A phenylalanine in a loop marked one side of the binding site, near a group of further phenylalanines carried on strands. The target was a proteinase inhibitor I42 chagasin domain-containing protein from Francisella, possibly a single domain of it. All structures and binding outcomes here were computational predictions, and none was measured.

Target sequence: MRKLLLMFVILPLFGYASMTQKDFKGVYADPIVLSEKQHTFNIDLPVDSTEGYKWFLVSPEYGYVNAISFKHDSIDVENSKWGGVDHFKFKTKPEFEDVPQKIVLRFECFQPFKKNVKPLVKKVVILSN

Starting minibinder, 74 residues: SVEPYMEQARVIASHIRFLATMPANLDDAADLIGKLEEQGRVLSAEYPGDPLVREYWRELDRLVAEYEAAVRAA

Computed backbone of the complex, before any changes:
Amino acid sequence: MRKLLLMFVILPLFGYASMTQKDFKGVYADPIVLSEKQHTFNIDLPVDSTEGYKWFLVSPEYGYVNAISFKHDSIDVENSKWGGVDHFKFKTKPEFEDVPQKIVLRFECFQPFKKNVKPLVKKVVILSN
Amino acid sequence: SVEPYMEQARVIASHIRFLATMPANLDDAADLIGKLEEQGRVLSAEYPGDPLVREYWRELDRLVAEYEAAVRAA
């Protein structure tokens, strides 16, 4: 029983880890390259929903893409070590499809309405063909 | 100071505009607007007479007008 008690203590301490900028270094590190027939793309960002963190789209690039959907999944432990995932879905416009282009979508993650919270930043590069 | 709150509010507002383009997310956009209004009331009380608080409300009123137009178009 002492070994099981140690497991329970360790589990709560591990689940207490806050999101850091380093945790996102590899997330969408490579550009999303759209094929000629690909007119939609997804950006799925892990998030600590239980601590009130949210991803916000800062630079939407409305000249090149339209929003299709957004969903905050507060419980998705298979796809997030913090338990949540923010799902963004976009559709390309002809202006992005007709000529090889590059856009950069900037996302910021923070606890909204809390003092002195420094946002985590993720820039996702999208390339058209 | 008020400036960090304004910086965050502008990010949230950009996201509200994003949400408001999708009918399924209009309620989520409205909830965030309500929270920005609550924060505005707190800022008005904490920083009375600060011109940045006046700017915060001006930007928020503009966002609300845009949101209401998006609701009518949906």
């Amino acid at each position: 029983m002492r070994k099981l008690l140690l497991m329970f203590v360790i589990l709560p301490l591990f689940g207490y880890a806050s999101m850091t900028q380093k945790d996102f270094k590899g997330v969408y590190a490579d550009p999303i390259v759209l094929s000629e027939k690909q007119h939609t793309f997804n950006i799925d960002l892990p998030v600590d929903s239980t601590e009130g963190y949210k991803w916000f789209l800062v630079s939407p690039e409305y000249g090149y893409v339209n929003a299709i959907s957004f969903k905050h999944d507060s419980i998705d432990v298979e796809n997030s070590k913090w338990g949540g995932v923010d799902h963004f879905k976009f559709k390309t416009k002809p202006e992005f499809e007709d000529v090889p282009q590059k856009i950069v979508l900037r996302f910021e993650c923070f606890q909204p309405f809390k003092k002195n919270v420094k946002p985590l930043v993720k820039k996702v590069v999208i390339l058209s063909n | 100071s008020v400036e960090p709150y304004m910086e965050q509010a502008r990010v949230i507002a950009s996201h509200i505009r994003f949400l408001a383009t999708m009918p399924a997310n209009l309620d989520d956009a409205a909830d965030l607007i309500g929270k920005l209004e609550e924060q505005g009331r707190v800022l008005s009380a904490e920083y009375p007479g600060d011109p940045l608080v006046r700017e915060y409300w001006r930007e928020l009123d503009r966002l609300v007008a845009e949101y209401e137009a998006a609701v009518r178009a949906a």

Binder helix 1 lay across the strands. Its Val11 and Ile12 touched target Phe56 and Phe110, its Ser14 and His15 hydrogen-bonded to the target backbone, and its Phe18 sat among target Leu57, Ala67, Phe70, Phe88 and Phe90. Helix 2 met the target's loop phenylalanine, Phe113. Each trial changed the parent, meaning the best binder so far.

Trial 1 combined S14E, F18W and L32Q and ranked far worse. The binder adopted a different pose. Glu14 lost serine's hydrogen bonds to the backbone of target Leu57 and Val58, while Trp18 left the hydrophobic pocket for target Phe113, Lys114 and Lys115. Gln32 made no lasting contact. Either enlarged helix 1 residue may have dislodged the binder.

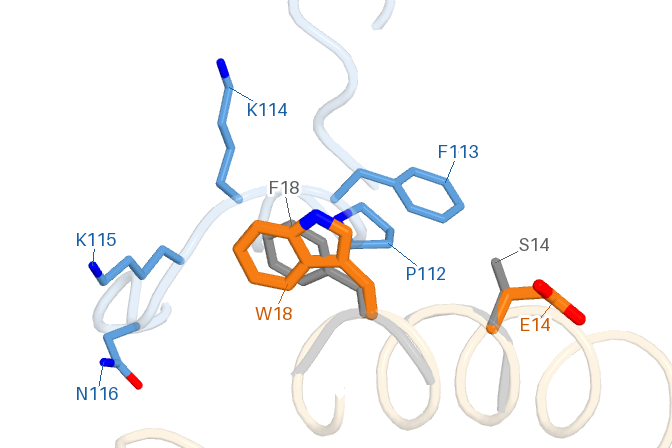
F18W and S14E near target Phe113, Lys114 and Lys115, with the old binder laid onto the new pose, old side chains gray, new ones orange and target residues blue. Dashes in these pictures mark polar contacts in a single prediction; the discussion ignores those that don't recur across predictions.

Trial 2, with V11I, K35F and Q39M, gave a large predicted loss. Ile11 kept valine's partners. On helix 2, Phe35 touched target Pro112 and Phe113, but binder residues 12, 36 and 39 all lost Phe113. A new salt bridge from binder Glu46 to target Lys115 apparently could not compensate.

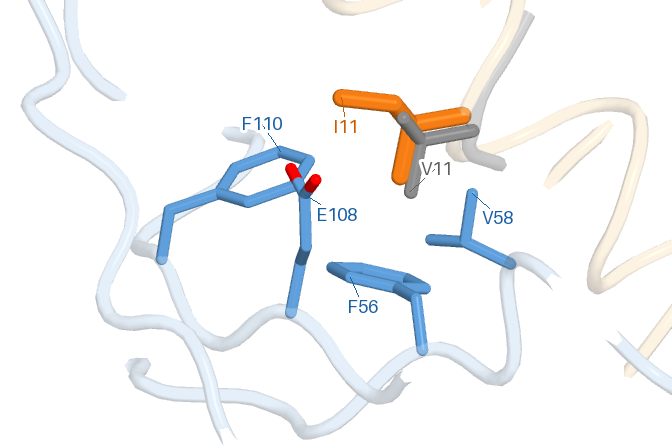
V11I beside target Phe56, Val58, Glu108 and Phe110.

In trial 3, H15R, K35L and L36N were predicted to weaken binding. Arg15 bonded to the backbone of target Trp55 instead of Leu57 and lost Phe88, and binder Ser14 lost both hydrogen bonds. Leu35 moved to target Pro112, while Asn36 stayed on Phe113. The losses along the strand probably outweighed helix 1's added contacts with Phe113.

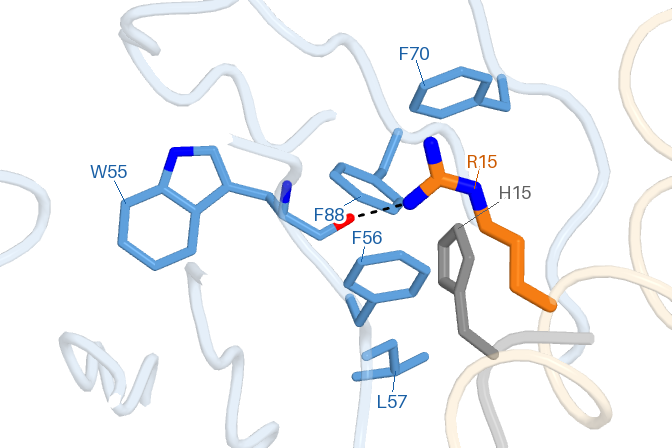
H15R with target Trp55, Phe56, Leu57, Phe70 and Phe88.

Trial 4 introduced F18L, N25L and K35N, and the modelled interaction got much weaker. Leu18 no longer reached target Phe70, Phe88 or Phe90, suggesting that it underfilled the pocket. In the binder's loop, Leu25 traded a hydrogen bond to the target's Phe70 backbone for contact with Ala67 and Ile68. Asn35 still touched target Phe113.

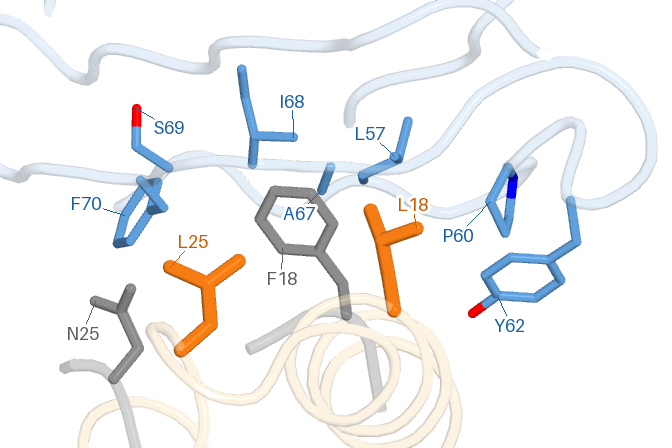
F18L and N25L near target Leu57, Tyr62, Ala67, Ile68 and Phe70.

Trial 5 made the single change D28E and ranked better. Asp28, on helix 2, had no consistent partner, whereas Glu28 rested against target Phe70. Its extra methylene plausibly supplied the reach without altering the charge. This design became the parent.

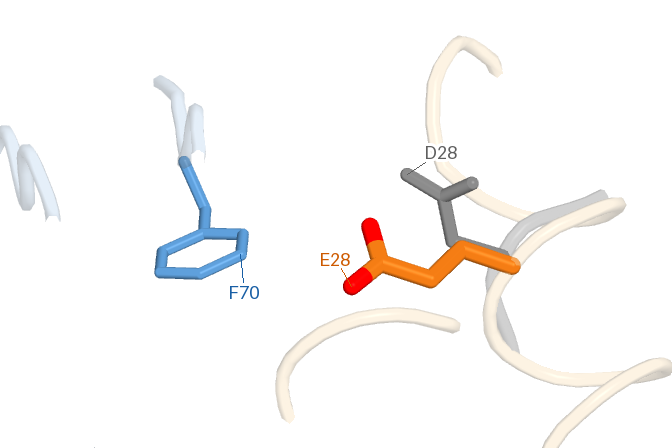
D28E beside target Phe70.

With S14L, L36M and Q39I, trial 6 ranked far worse than the new parent. Leu14 touched target Val58 but had no hydroxyl to bond with the backbone, and binder His15 lost its hold on target Leu57 and Phe88. Met36 and Ile39 both kept target Phe113, making the disturbance on helix 1 the likelier cause.

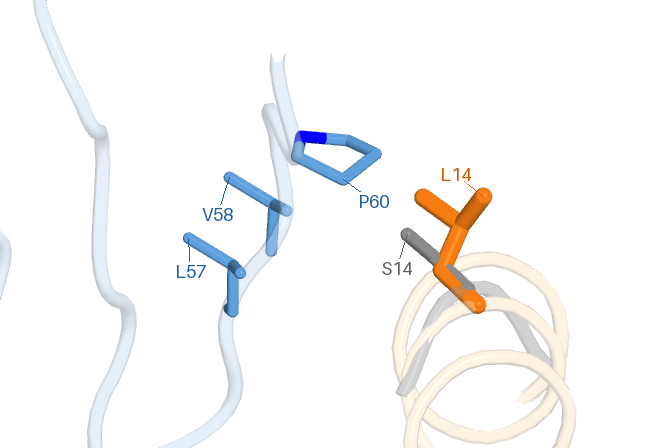
S14L with target Leu57, Val58 and Pro60.

F18R, alone in trial 7, was predicted to weaken binding greatly. The binder could no longer be placed reliably. Phe18 had been surrounded by nonpolar target side chains, where burying a charged guanidinium group would probably be costly.

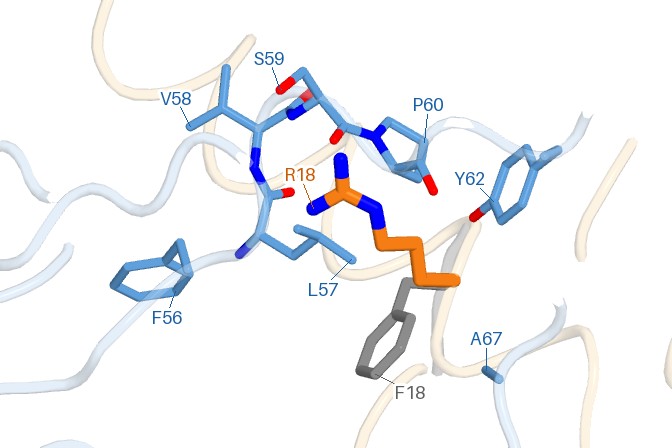
F18R laid onto the parent's pose, near target Leu57, Tyr62 and Ala67.

Trial 8 tested N25T, and the ranking was essentially unchanged. Asn25 had hydrogen-bonded to the backbone of target Phe70, while Thr25 only grazed that residue. The bond therefore seemed dispensable, at least with a small polar replacement. The parent kept asparagine.

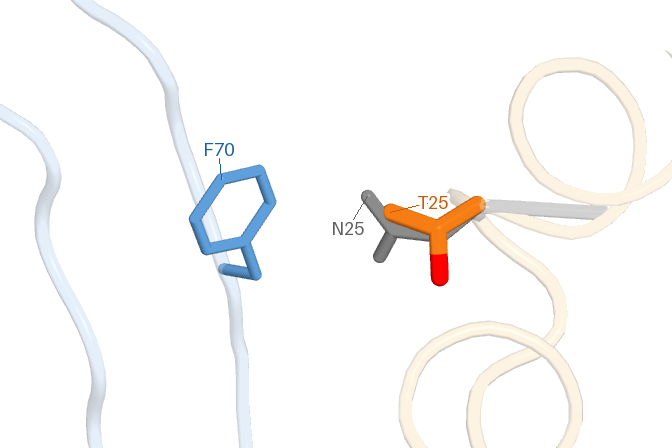
N25T beside target Phe70.

Trial 9 brought together H15W, R17Y and N25W, for a large predicted loss. No dependable pose emerged. In the parent, His15 and Asn25 had bonded to the target backbone and Arg17 had only brushed target Tyr62. The bulky rings may have crowded the interface, but their effects could not be separated.

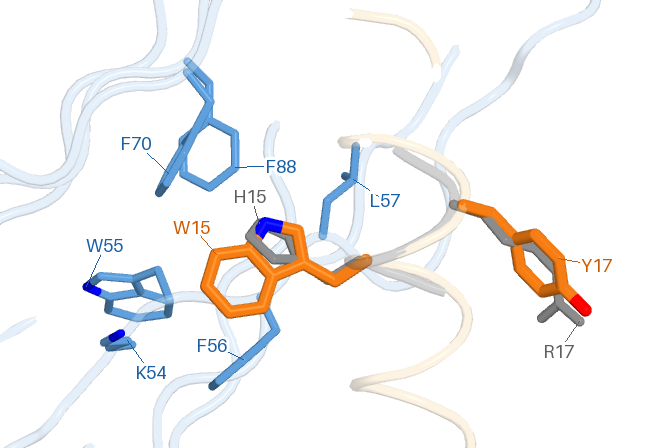
H15W and R17Y laid onto the parent's pose, near target Phe56, Leu57, Phe70 and Phe88.

After Q8V, S14M and N25F in trial 10, the modelled interaction was much weaker. The new residues touched target Phe110, Val58 and Phe70, respectively, but all three positions lost hydrogen bonds to the target backbone, including Gln8's bond to Phe113. Nonpolar contact seemed a poor substitute for this set of polar links.

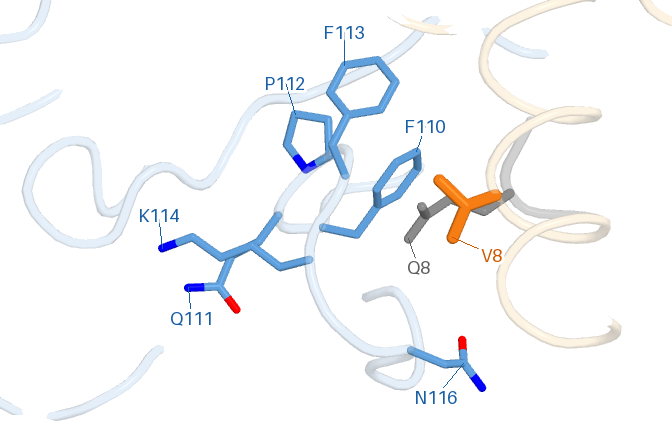
Q8V near target Phe110, Pro112 and Phe113.

Trial 11 carried V11F, I12H and N25W and ranked far worse. Its placement on the target was uncertain. Val11 and Ile12 had fitted against target Phe56 and Phe110, where more bulk or polarity might be hard to accommodate, although Trp25 could also have been responsible.

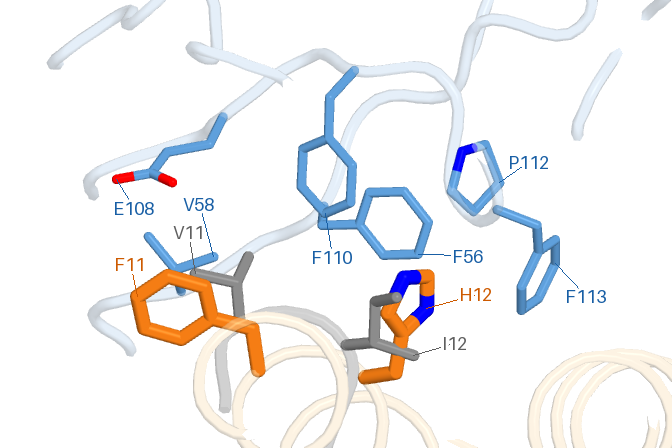
V11F and I12H with target Phe56, Val58, Phe110 and Phe113.

In trial 12, N25I by itself produced a large predicted loss. Ile25 lay against target Phe70 without the backbone hydrogen bond. Threonine had given up that bond harmlessly, so its loss alone did not explain the result. This loop position may prefer a small polar side chain.

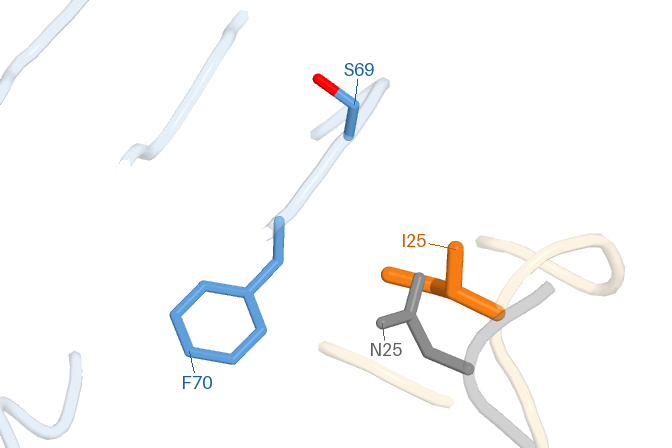
N25I beside target Ser69 and Phe70.

Trial 13 isolated H15Y, which was predicted to weaken binding sharply. Tyr15 kept target Phe56 and Phe70 but lost Phe88 and the bond to Leu57. Binder Ser14 also lost its Leu57 bond, and binder Glu28 came away from Phe70. The longer, hydroxyl-tipped side chain may have been unable to settle where histidine had.

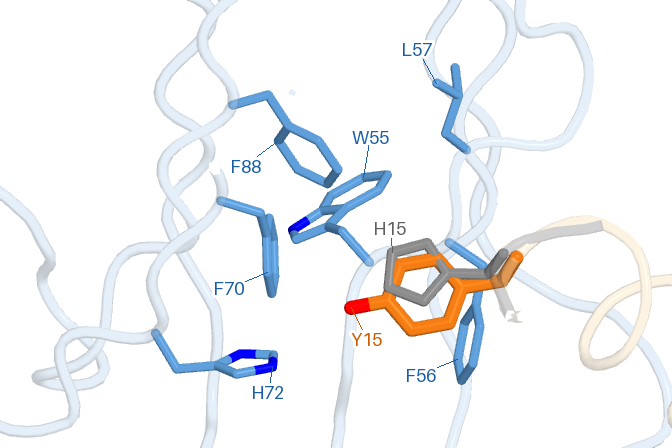
H15Y with target Phe56, Leu57, Phe70 and Phe88.

N25D, E28I and L36Y made up trial 14, which ranked far worse. The parent had used these positions to meet target Phe70 and Phe113. The variant had no trustworthy pose, so there were no new contacts to show which change mattered.

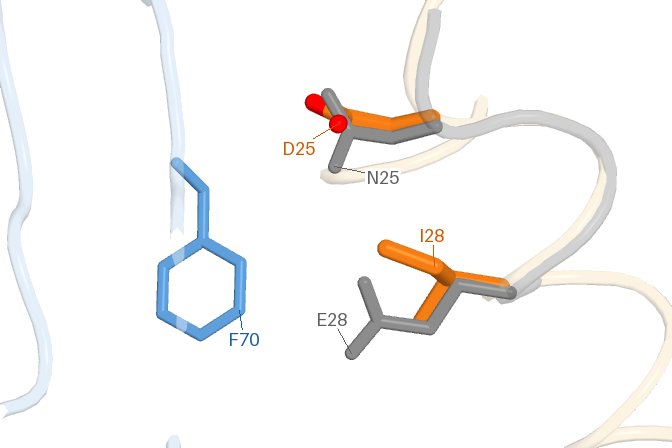
E28I and N25D laid onto the parent's pose, beside target Phe70.

Trial 15 tried H15F and left predicted binding about level. Phe15 lacked histidine's hydrogen bond but touched target Phe56, Leu57, Phe70 and Phe88. Binder Ser14 lost its Leu57 bond here too. Since tyrosine and arginine had both lost Phe88, a ring that fitted against that residue may have mattered more than the hydrogen bonds to Leu57. His15 stayed in the parent.

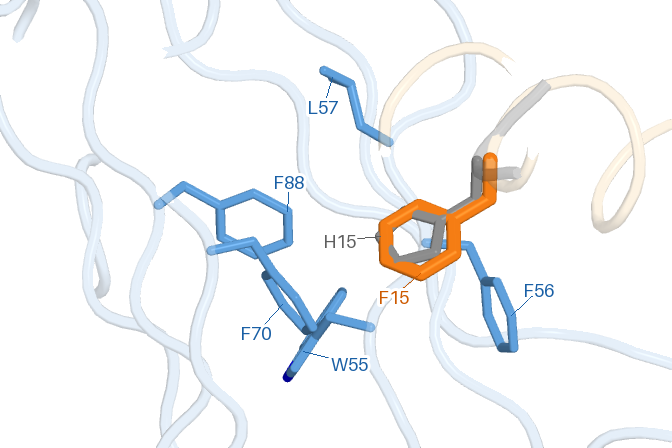
H15F with target Phe56, Leu57, Phe70 and Phe88.

Trial 16 combined Q8N, I12L and F18Y, and the modelled interaction got much weaker. The pose shifted. The shorter Asn8 lost the bond to the target's Phe113 backbone, and Leu12 added target Pro112. Tyr18 kept the pocket contacts and bonded to target Tyr62 and Ser69. These contacts did not readily account for so large a loss.

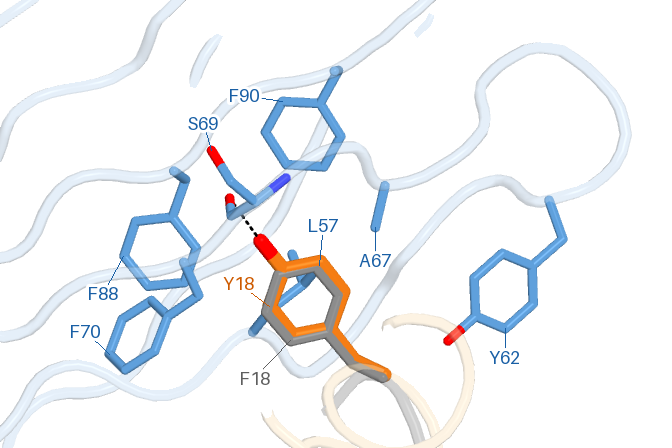
F18Y among target Leu57, Tyr62, Ser69, Phe70, Phe88 and Phe90.

With L32E, trial 17 ranked about the same as the parent. Leu32, on helix 2, had scarcely reached target Phe113, whereas Glu32 formed a salt bridge with target Lys54. Binder Lys35, however, left Phe113 and lay close to the like-charged Lys54, perhaps cancelling the benefit. The change was not kept.

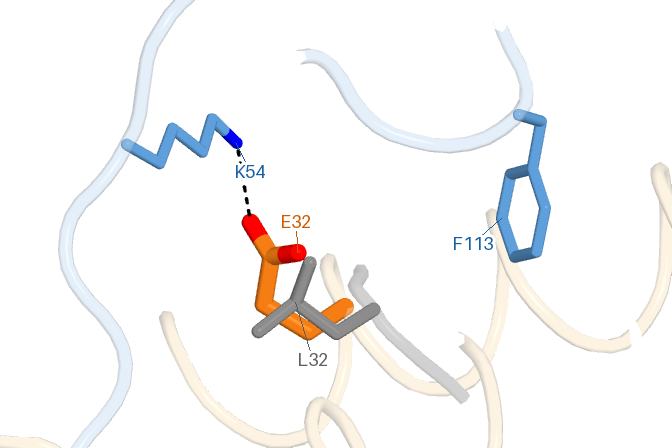
L32E with target Lys54 and Phe113.

Trial 18 introduced V11A, T21S and L32F, for a predicted gain. Phe32 nestled against target Lys54, Phe56, Pro112 and Phe113, spanning strand and loop. Ala11 retained only target Phe110, and Ser21, like threonine, just skimmed target Ala67. Binder His15 and Glu28 lost contact with target Phe70. The new aromatic packing may have contributed to the gain, but no variant isolated any of the changes. All three were kept.

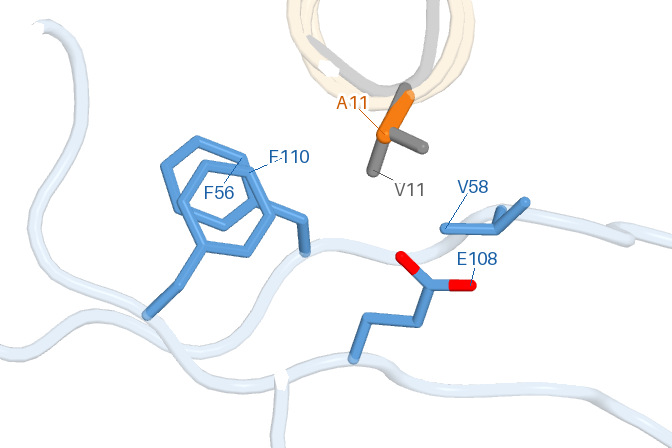
V11A near target Phe56, Val58, Glu108 and Phe110.

The best design overall thus carried V11A, T21S, D28E and L32F. It ranked far better than the start, and its interface was predicted with confidence.

Final sequence: SVEPYMEQARAIASHIRFLASMPANLDEAADFIGKLEEQGRVLSAEYPGDPLVREYWRELDRLVAEYEAAVRAA

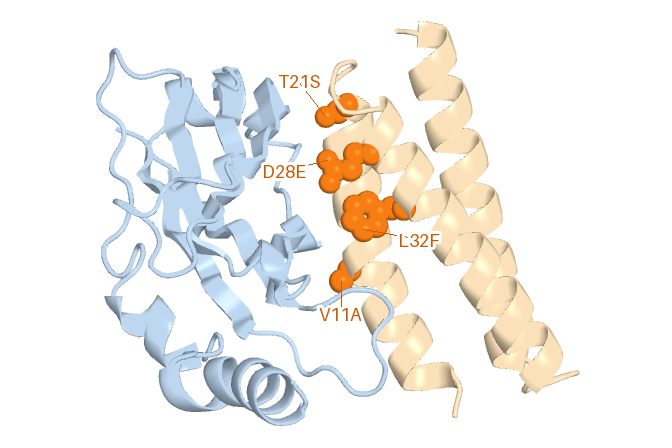
The whole final complex, with the target pale blue, the binder pale orange and the side chains changed by V11A, T21S, D28E and L32F as orange spheres.

The predictions favored a binder that covered the target's phenylalanines with well-fitted hydrophobic side chains while keeping polar links to its backbone. On helix 1, that meant Phe18 in the pocket lined by target Phe70, Phe88 and Phe90, histidine or phenylalanine at 15, and Ile12 beside a small nonpolar residue at 11. Binder Ser14 and Gln8 supplied bonds to the target backbone, though neither was changed alone. Loop position 25 suited asparagine or threonine. On helix 2, the favored design had glutamate at 28, phenylalanine at 32, and Lys35, Leu36 and Gln39 around target Phe113. The clearest things to avoid were arginine at 18, tyrosine at 15 and isoleucine at 25. Combined changes also argued, less directly, against larger side chains at 11 and 14, bulky hydrophobic ones at 25, and the other replacements tried for Phe18.